Researcher: The target is a DUF6438 domain-containing protein from Snuella, possibly just one domain of it: MNLASYFKNNHKELPKLSEAFIKLSKGKSLNGCPVFDLWLFENGHVIYHGIDNVEKTGTYNGSVPQETIEKLKTCLNSIKPEDIGEAKGRDKALSILKTPNKKIVFQASKTKRSLYEINKVLEYIAENI

The starting binder is a nanobody, numbered sequentially along its chain: QVQLQESGGGLVQAGGSLRLSCAASGRALSRYTIGWFRQAPGKEREFVAAIVLGIGLTYDADSVKGRFAISRDNAKNTVYLQMNSLKPEDTAVYYCAAMRGLTGGLTAANFAYWGQGTQVTVSS

The two are predicted to dock like this:
């Protein structure tokens, strides 16, 4: 991934990935699910890096409305342990949701309530960048 | 390449209700955010509400929060704006608009496709 080249060509400063409000990572699976990383920043900036089984490979930059960030914060604060579910089998992608103070490993199909909604929104953002 | 057709506008007394419809057509509509904007004479277009068709996520402007509700019927590819507790200051031409994804802020500049508009007039 060459974020420095991307931002130089777009006349923007390189964001520090460690400052991301949310990072979603989708891992490899036996059934060929999308593999990507997504970073979302509190100002609505988005960095996407497609790896495998995606329409777009490589690094892309975008943004989302600020209200989307506020809705995601509300959902994050509402996550309960039972929302995570049990990750089983390698035929479905393992997902990692990381924030400055949380790391949650899950399978999208096993999530409930707030975590399900967060994953749904983030996948939508990644699929439509 | 999204086409939008508004309907449901008209004259209503203050305190009344009205439901606007936006019929959408095109390919891959689930990838689009459909919004309502309004424009009163002499004013800029103002964001009212939006819904992400594929996932149902909604957004409301503060000026209409609690009074207006946006919703969708995916079977009919139609978005609705339910307007309750209408005030004379809600009088405007209401436009349905679409953008792909959730790009940027919810401003008119980010929406690529527009309907023709429907007049809503709220009498005192």
């Amino acid at each position: 991934m060459n974020l420095a080249s991307y931002f130089k060509n777009n006349h923007k400063e390189l964001p520090k990935l460690s400052e991301a409000f949310i990072k979603l990572s989708k891992g490899k699976s036996l059934n060929g699910c999308p593999v990507f990383d997504l970073w979302l920043f509190e100002n609505g900036h988005v960095i996407y890096h497609g790896i495998d089984n995606v329409e777009k490979t490589g690094t892309y930059n975008g943004s989302v409305p600020q209200e989307t960030i506020e809705k995601l914060k509300t959902c994050l604060n509402s996550i309960k342990p039972e929302d995570i579910g049990e990750a089983k089998g390698r035929d479905k992608a393992l997902s990692i949701l990381k924030t400055p103070n949380k790391k949650i490993v899950f399978q999208a199909s096993k999530t409930k309530r707030s975590l399900y909604e967060i994953n749904k929104v983030l996948e939508y953002i990644a699929e439509n960048i | 390449q999204v086409q939008l057709q508004e309907s449901g506008g008209g004259l209503v007394q203050a305190g009344g209700s009205l439901r606007l419809s936006c019929a959408a057509s095109g390919r891959a509509l689930s990838r689009y955010t459909i919004g309502w904007f309004r424009q009163a004479p002499g004013k800029e277009r103002e964001f009212v509400a939006a819904i992400v068709l594929g996932i149902g996520l909604t957004y409301d402007a503060d000026s209409v929060k609690g009074r207006f509700a946006i919703s969708r019927d995916n079977a009919k590819n139609t978005v609705y704006l339910q307007m309750n507790s209408l005030k004379p200051e809600d009088t405007a031409v209401y436009y349905c608009a679409a953008m792909r994804g959730l790009t940027g802020g919810l401003t008119a500049a980010n929406f690529a496709y527009w309907g023709q508009g429907t007049q809503v007039t709220v009498s005192s």

How does it sit?

Modeller: All structures and outcomes here are computed, and none has been tested experimentally. The nanobody lies against the target's helical residues T68, K71, K120, V121, Y124 and N128 and the nearby S63 and P65. In CDR1, R31 reaches Y124 and N128. CDR2 spans both helical stretches through V52, I55, L57, T58 and Y59, while CDR3 contributes L102, G104 and L106.

Researcher: What does T103F in CDR3 do? The threonine only grazes the target's S63.

Modeller: It is favored by the calculation and is carried forward. The ring settles against the target's V64, I125, N128 and I129, probably filling a largely hydrophobic patch that threonine cannot reach. That appears to outweigh small losses at binder residues Y59, L102 and G104.

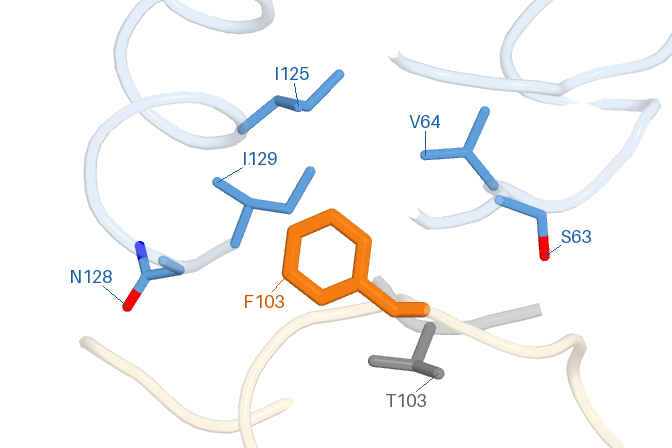
T103F is shown with the old side chain in gray, the new one in orange, and target residues S63, V64, I125, N128 and I129 in blue. Only one of the repeated predictions is pictured each time, with dashes for its possible hydrogen bonds; some don't hold up in repeat predictions, and the text doesn't count them.

Researcher: In CDR2, Y59 rests on the target's P65, E67 and T68 and hydrogen-bonds to T68. What about Y59A?

Modeller: The change is predicted to be very harmful. No reliable bound arrangement emerges, perhaps because a methyl group leaves too much of that surface uncovered.

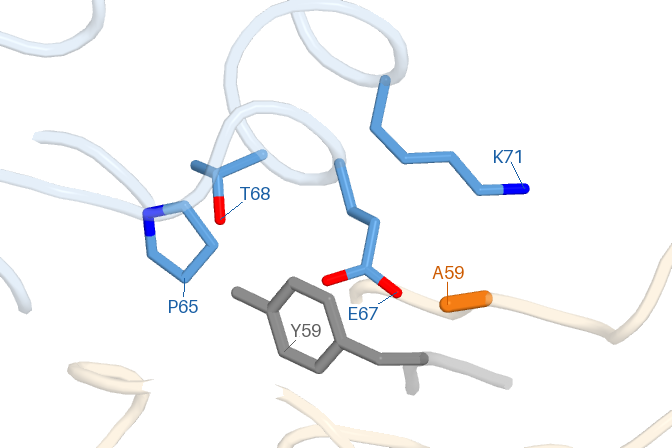
Y59A is shown with target residues P65, E67, T68 and K71.

Researcher: I55, also in CDR2, lies against the target's K120, V121 and Y124, with a backbone hydrogen bond to K120. How does I55D fare?

Modeller: The calculation strongly disfavors it and cannot place the binder with confidence. Despite the nearby lysine, this spot probably needs a nonpolar partner, since burying a carboxylate against valine and an aromatic ring is costly.

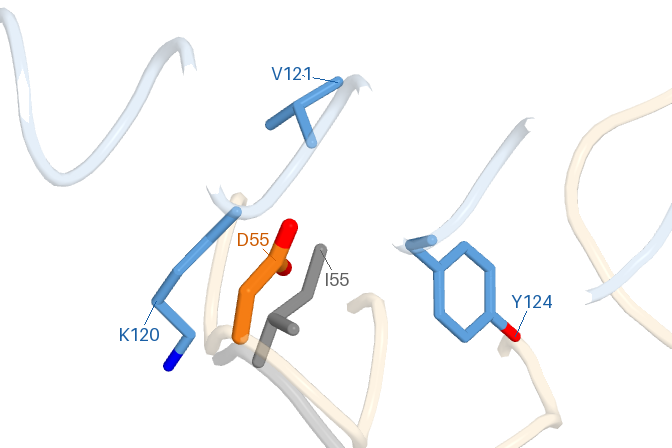
I55D appears beside target residues K120, V121 and Y124.

Researcher: Nearby, the binder's L57 leans on the target's K71. And if it becomes L57F?

Modeller: That is predicted to be very harmful. Phenylalanine keeps K71 and also touches the target's V121, so the contacts don't explain the drop. The rigid ring may simply fit poorly.

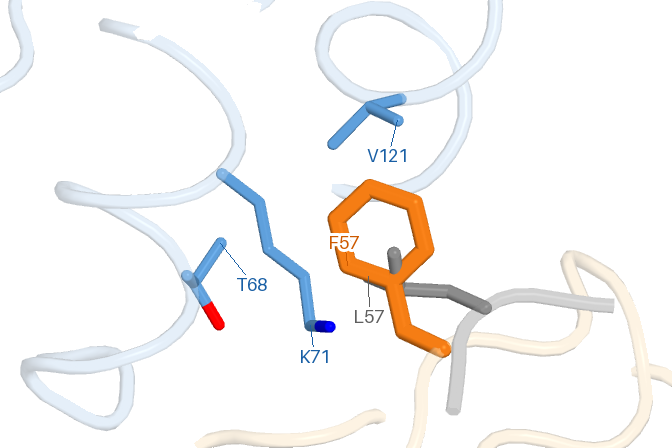
This view shows L57F with target residues T68, K71 and V121.

Researcher: In CDR3, L102 touches the target's V64 and Y124. What happens with L102W?

Modeller: This variant is disfavored by the calculation. Tryptophan adds the target's P65 and I125 and a hydrogen bond to T68, while the binder's S30 backbone bonds to Y124. Those gains don't account for the result, though the bulky indole might crowd the site.

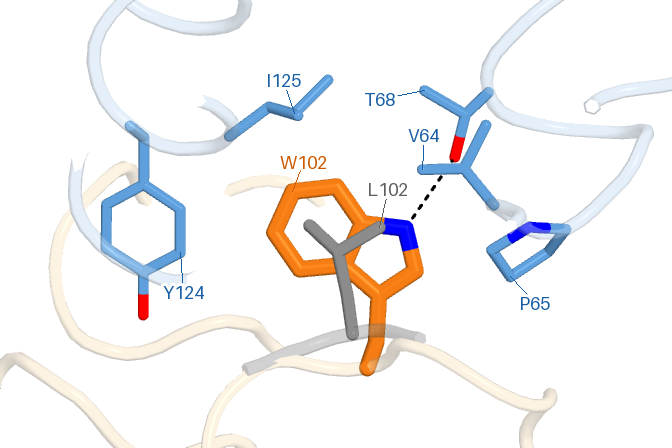
L102W is drawn among target residues V64, P65, T68, Y124 and I125.

Researcher: The binder's F103 sits against V64, I125, N128 and I129 of the target. What does F103V give?

Modeller: It is strongly disfavored, with no trustworthy model of the complex. Valine is hydrophobic but about as short as the original threonine, which suggests that reach matters here as well as nonpolar character.

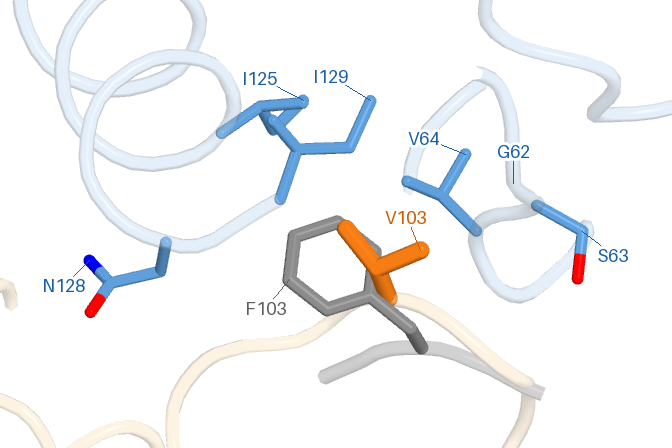
F103V is shown with target residues G62, S63, V64, I125, N128 and I129.

Researcher: Back at the binder's L102, which contacts the target's V64 and Y124, what about L102F?

Modeller: It is predicted to be helpful, and joins T103F in the best design so far. The ring keeps both partners and extends to the target's P65 and I125. Tryptophan reaches these too, so phenylalanine's advantage is probably that it covers them with less bulk.

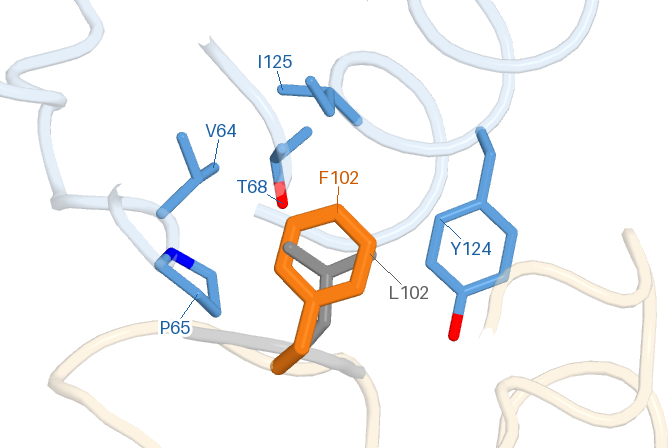
L102F appears among target residues V64, P65, T68, Y124 and I125.

Researcher: Next door in CDR3, G101 hardly meets the target's Y124. How does G101A do?

Modeller: The calculation favors it, so it is kept alongside both phenylalanines. The new methyl rests on Y124, plausibly closing a small gap. Alanine may also steady the loop, being less flexible than glycine.

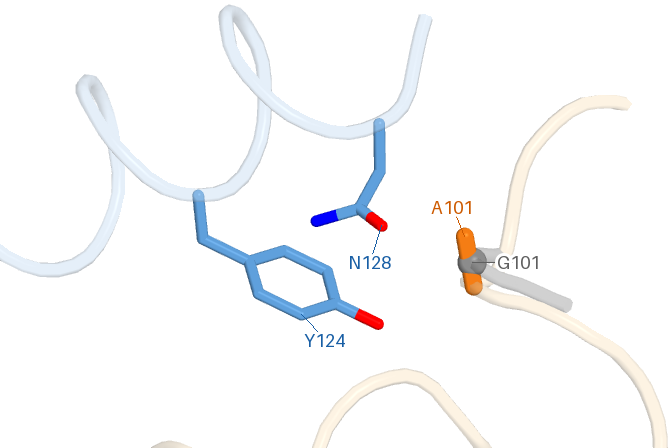
G101A is drawn beside target residues Y124 and N128.

Researcher: The binder's Y59 now touches the target's P65 and E67 and hydrogen-bonds to T68. What comes of Y59L?

Modeller: It is predicted to be harmless but no improvement, so tyrosine stays. Leucine retains only E67. Elsewhere, the binder's L57 gains V121, T58 gains a hydrogen bond to K71, and F102 reaches T68. Meanwhile the binder's R31 loses its bonds to Y124 and E127, and its framework K65 loses a salt bridge to E67. These shifts may roughly cancel.

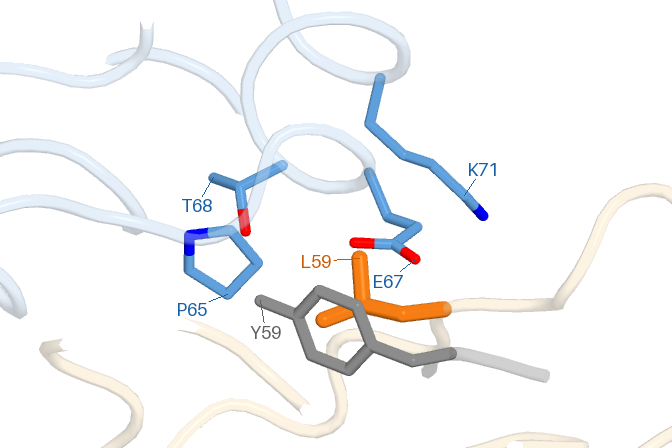
This view shows Y59L with target residues P65, E67, T68 and K71.

Researcher: And Y59P, replacing that same tyrosine against the target's P65, E67 and T68?

Modeller: Proline is strongly disfavored by the calculation, and the binding mode becomes uncertain. It lacks leucine's reach and has no backbone NH, so it could also distort this stretch of the nanobody.

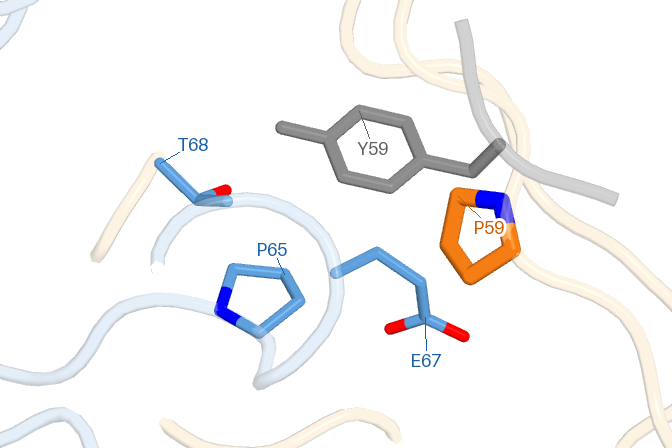
Y59P is shown with target residues P65, E67 and T68.

Researcher: Y59F removes the hydroxyl from the ring that meets the target's P65 and E67 and bonds to T68. Does that matter?

Modeller: The change is predicted to be harmless, with no real gain, and is not adopted. The ring holds P65 and E67, while the binder's T58 gains a hydrogen bond to K71 and F102 touches T68. As with leucine, tyrosine's hydrogen bond seems dispensable when enough nonpolar bulk remains.

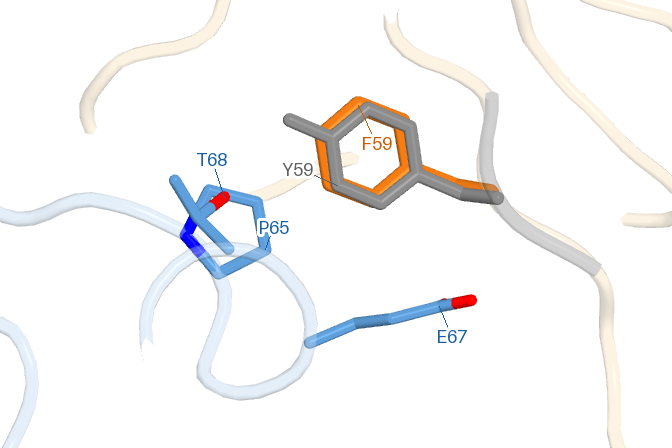
Y59F appears beside target residues P65, E67 and T68.

Researcher: L106 in CDR3 lies on the target's P65. What about L106I?

Modeller: It is predicted to be neutral, and leucine remains. Isoleucine makes the same contact, suggesting that this spot tolerates either branching pattern.

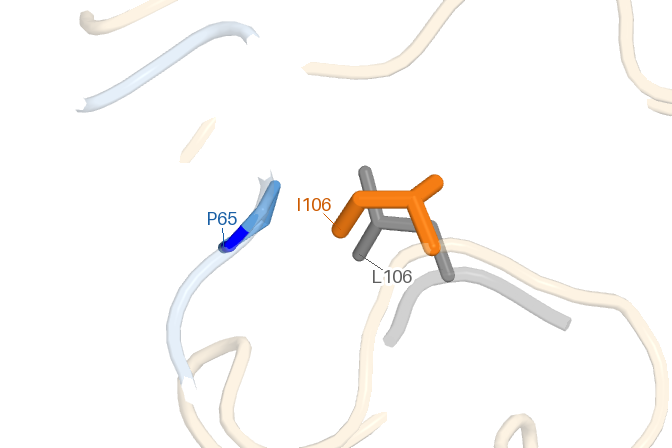
L106I is drawn with target residue P65.

Researcher: How about Y59D, where the tyrosine covers the target's P65 and E67 and bonds to T68?

Modeller: That is predicted to be very harmful, and no dependable placement of the binder results. Aspartate gives up the nonpolar bulk and would probably bring a negative charge close to E67.

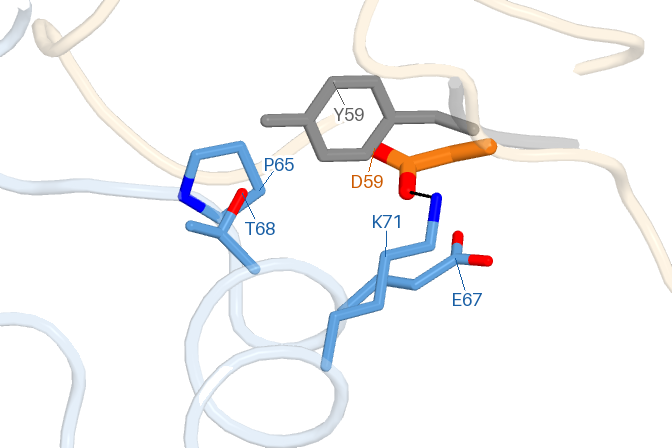
Y59D is shown with target residues P65, E67, T68 and K71.

Researcher: L57D puts an acid where the binder's leucine touches the target's K71. What follows?

Modeller: The calculation disfavors it. Aspartate forms a salt bridge with the target's K120 instead, but also sits near the like-charged E117. The binder loses R31's backbone bond to Y124, Y59's contact with P65 and K65's salt bridge to E67. Repulsion and these losses probably outweigh the new ion pair.

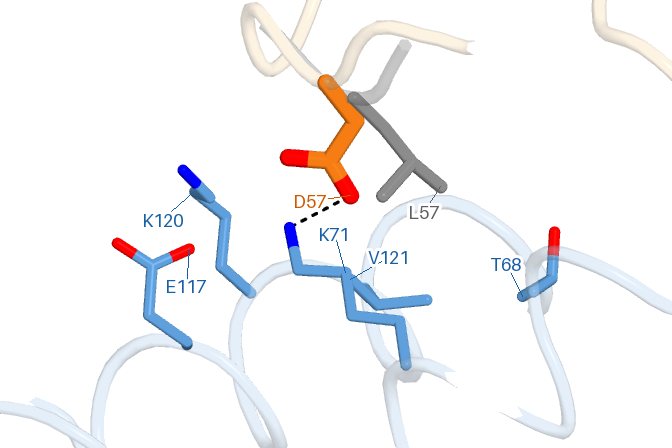
L57D appears among target residues T68, K71, E117, K120 and V121.

Researcher: What about I55L? The isoleucine contacts the target's K120, V121 and Y124, and its backbone bonds to K120.

Modeller: It is predicted to be harmful. Leucine touches the same residues, but the backbone bond to K120 disappears, as does the bond from the binder's R31 to the target's E127 backbone. Isoleucine's branching may position the loop better, so hydrophobicity alone seems insufficient.

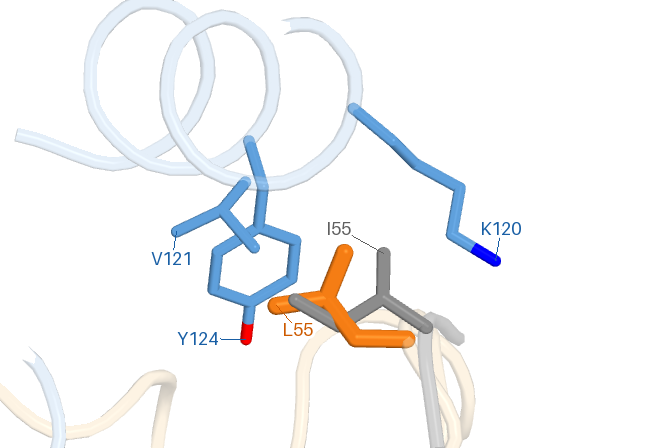
I55L is drawn with target residues K120, V121 and Y124.

Researcher: Which design is best overall?

Modeller: The one combining T103F, L102F and G101A, which the calculation favors by a wide margin over the start and models with a confident interface: QVQLQESGGGLVQAGGSLRLSCAASGRALSRYTIGWFRQAPGKEREFVAAIVLGIGLTYDADSVKGRFAISRDNAKNTVYLQMNSLKPEDTAVYYCAAMRAFFGGLTAANFAYWGQGTQVTVSS

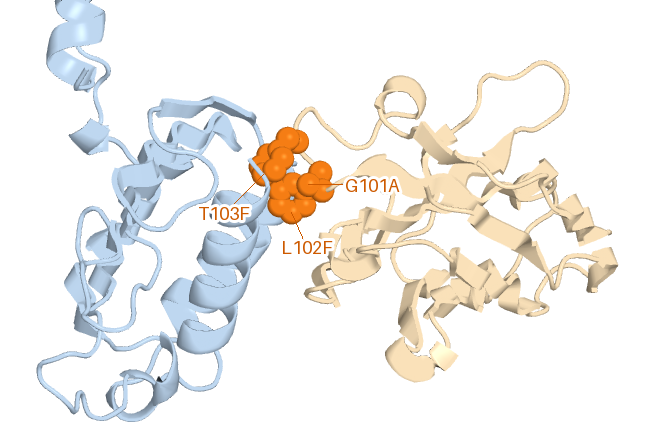
The final complex shows the target in pale blue, the binder in pale orange, and the side chains that differ from the start as orange spheres.

Researcher: So what does this target want from a binder?

Modeller: The predictions favor well-fitted nonpolar side chains in CDR3: phenylalanine at 103 against the target's V64, I125, N128 and I129, phenylalanine at 102 against V64, P65, Y124 and I125, and alanine at 101 on Y124. Leucine or isoleucine serves at 106.

In CDR2 they favor isoleucine at 55, leucine at 57, and a sizeable side chain at 59, whether tyrosine, phenylalanine or leucine. Modelled hydrogen bonds from the binder's R31, T58 and G104 and the salt bridge from its K65 surround this core, though no variant replaces those residues.

The predictions argue against aspartate at 55, 57 or 59, alanine or proline at 59, valine at 103, and even leucine at 55. They also disfavor phenylalanine at 57 and tryptophan at 102, where touching more of the target does not make a better design.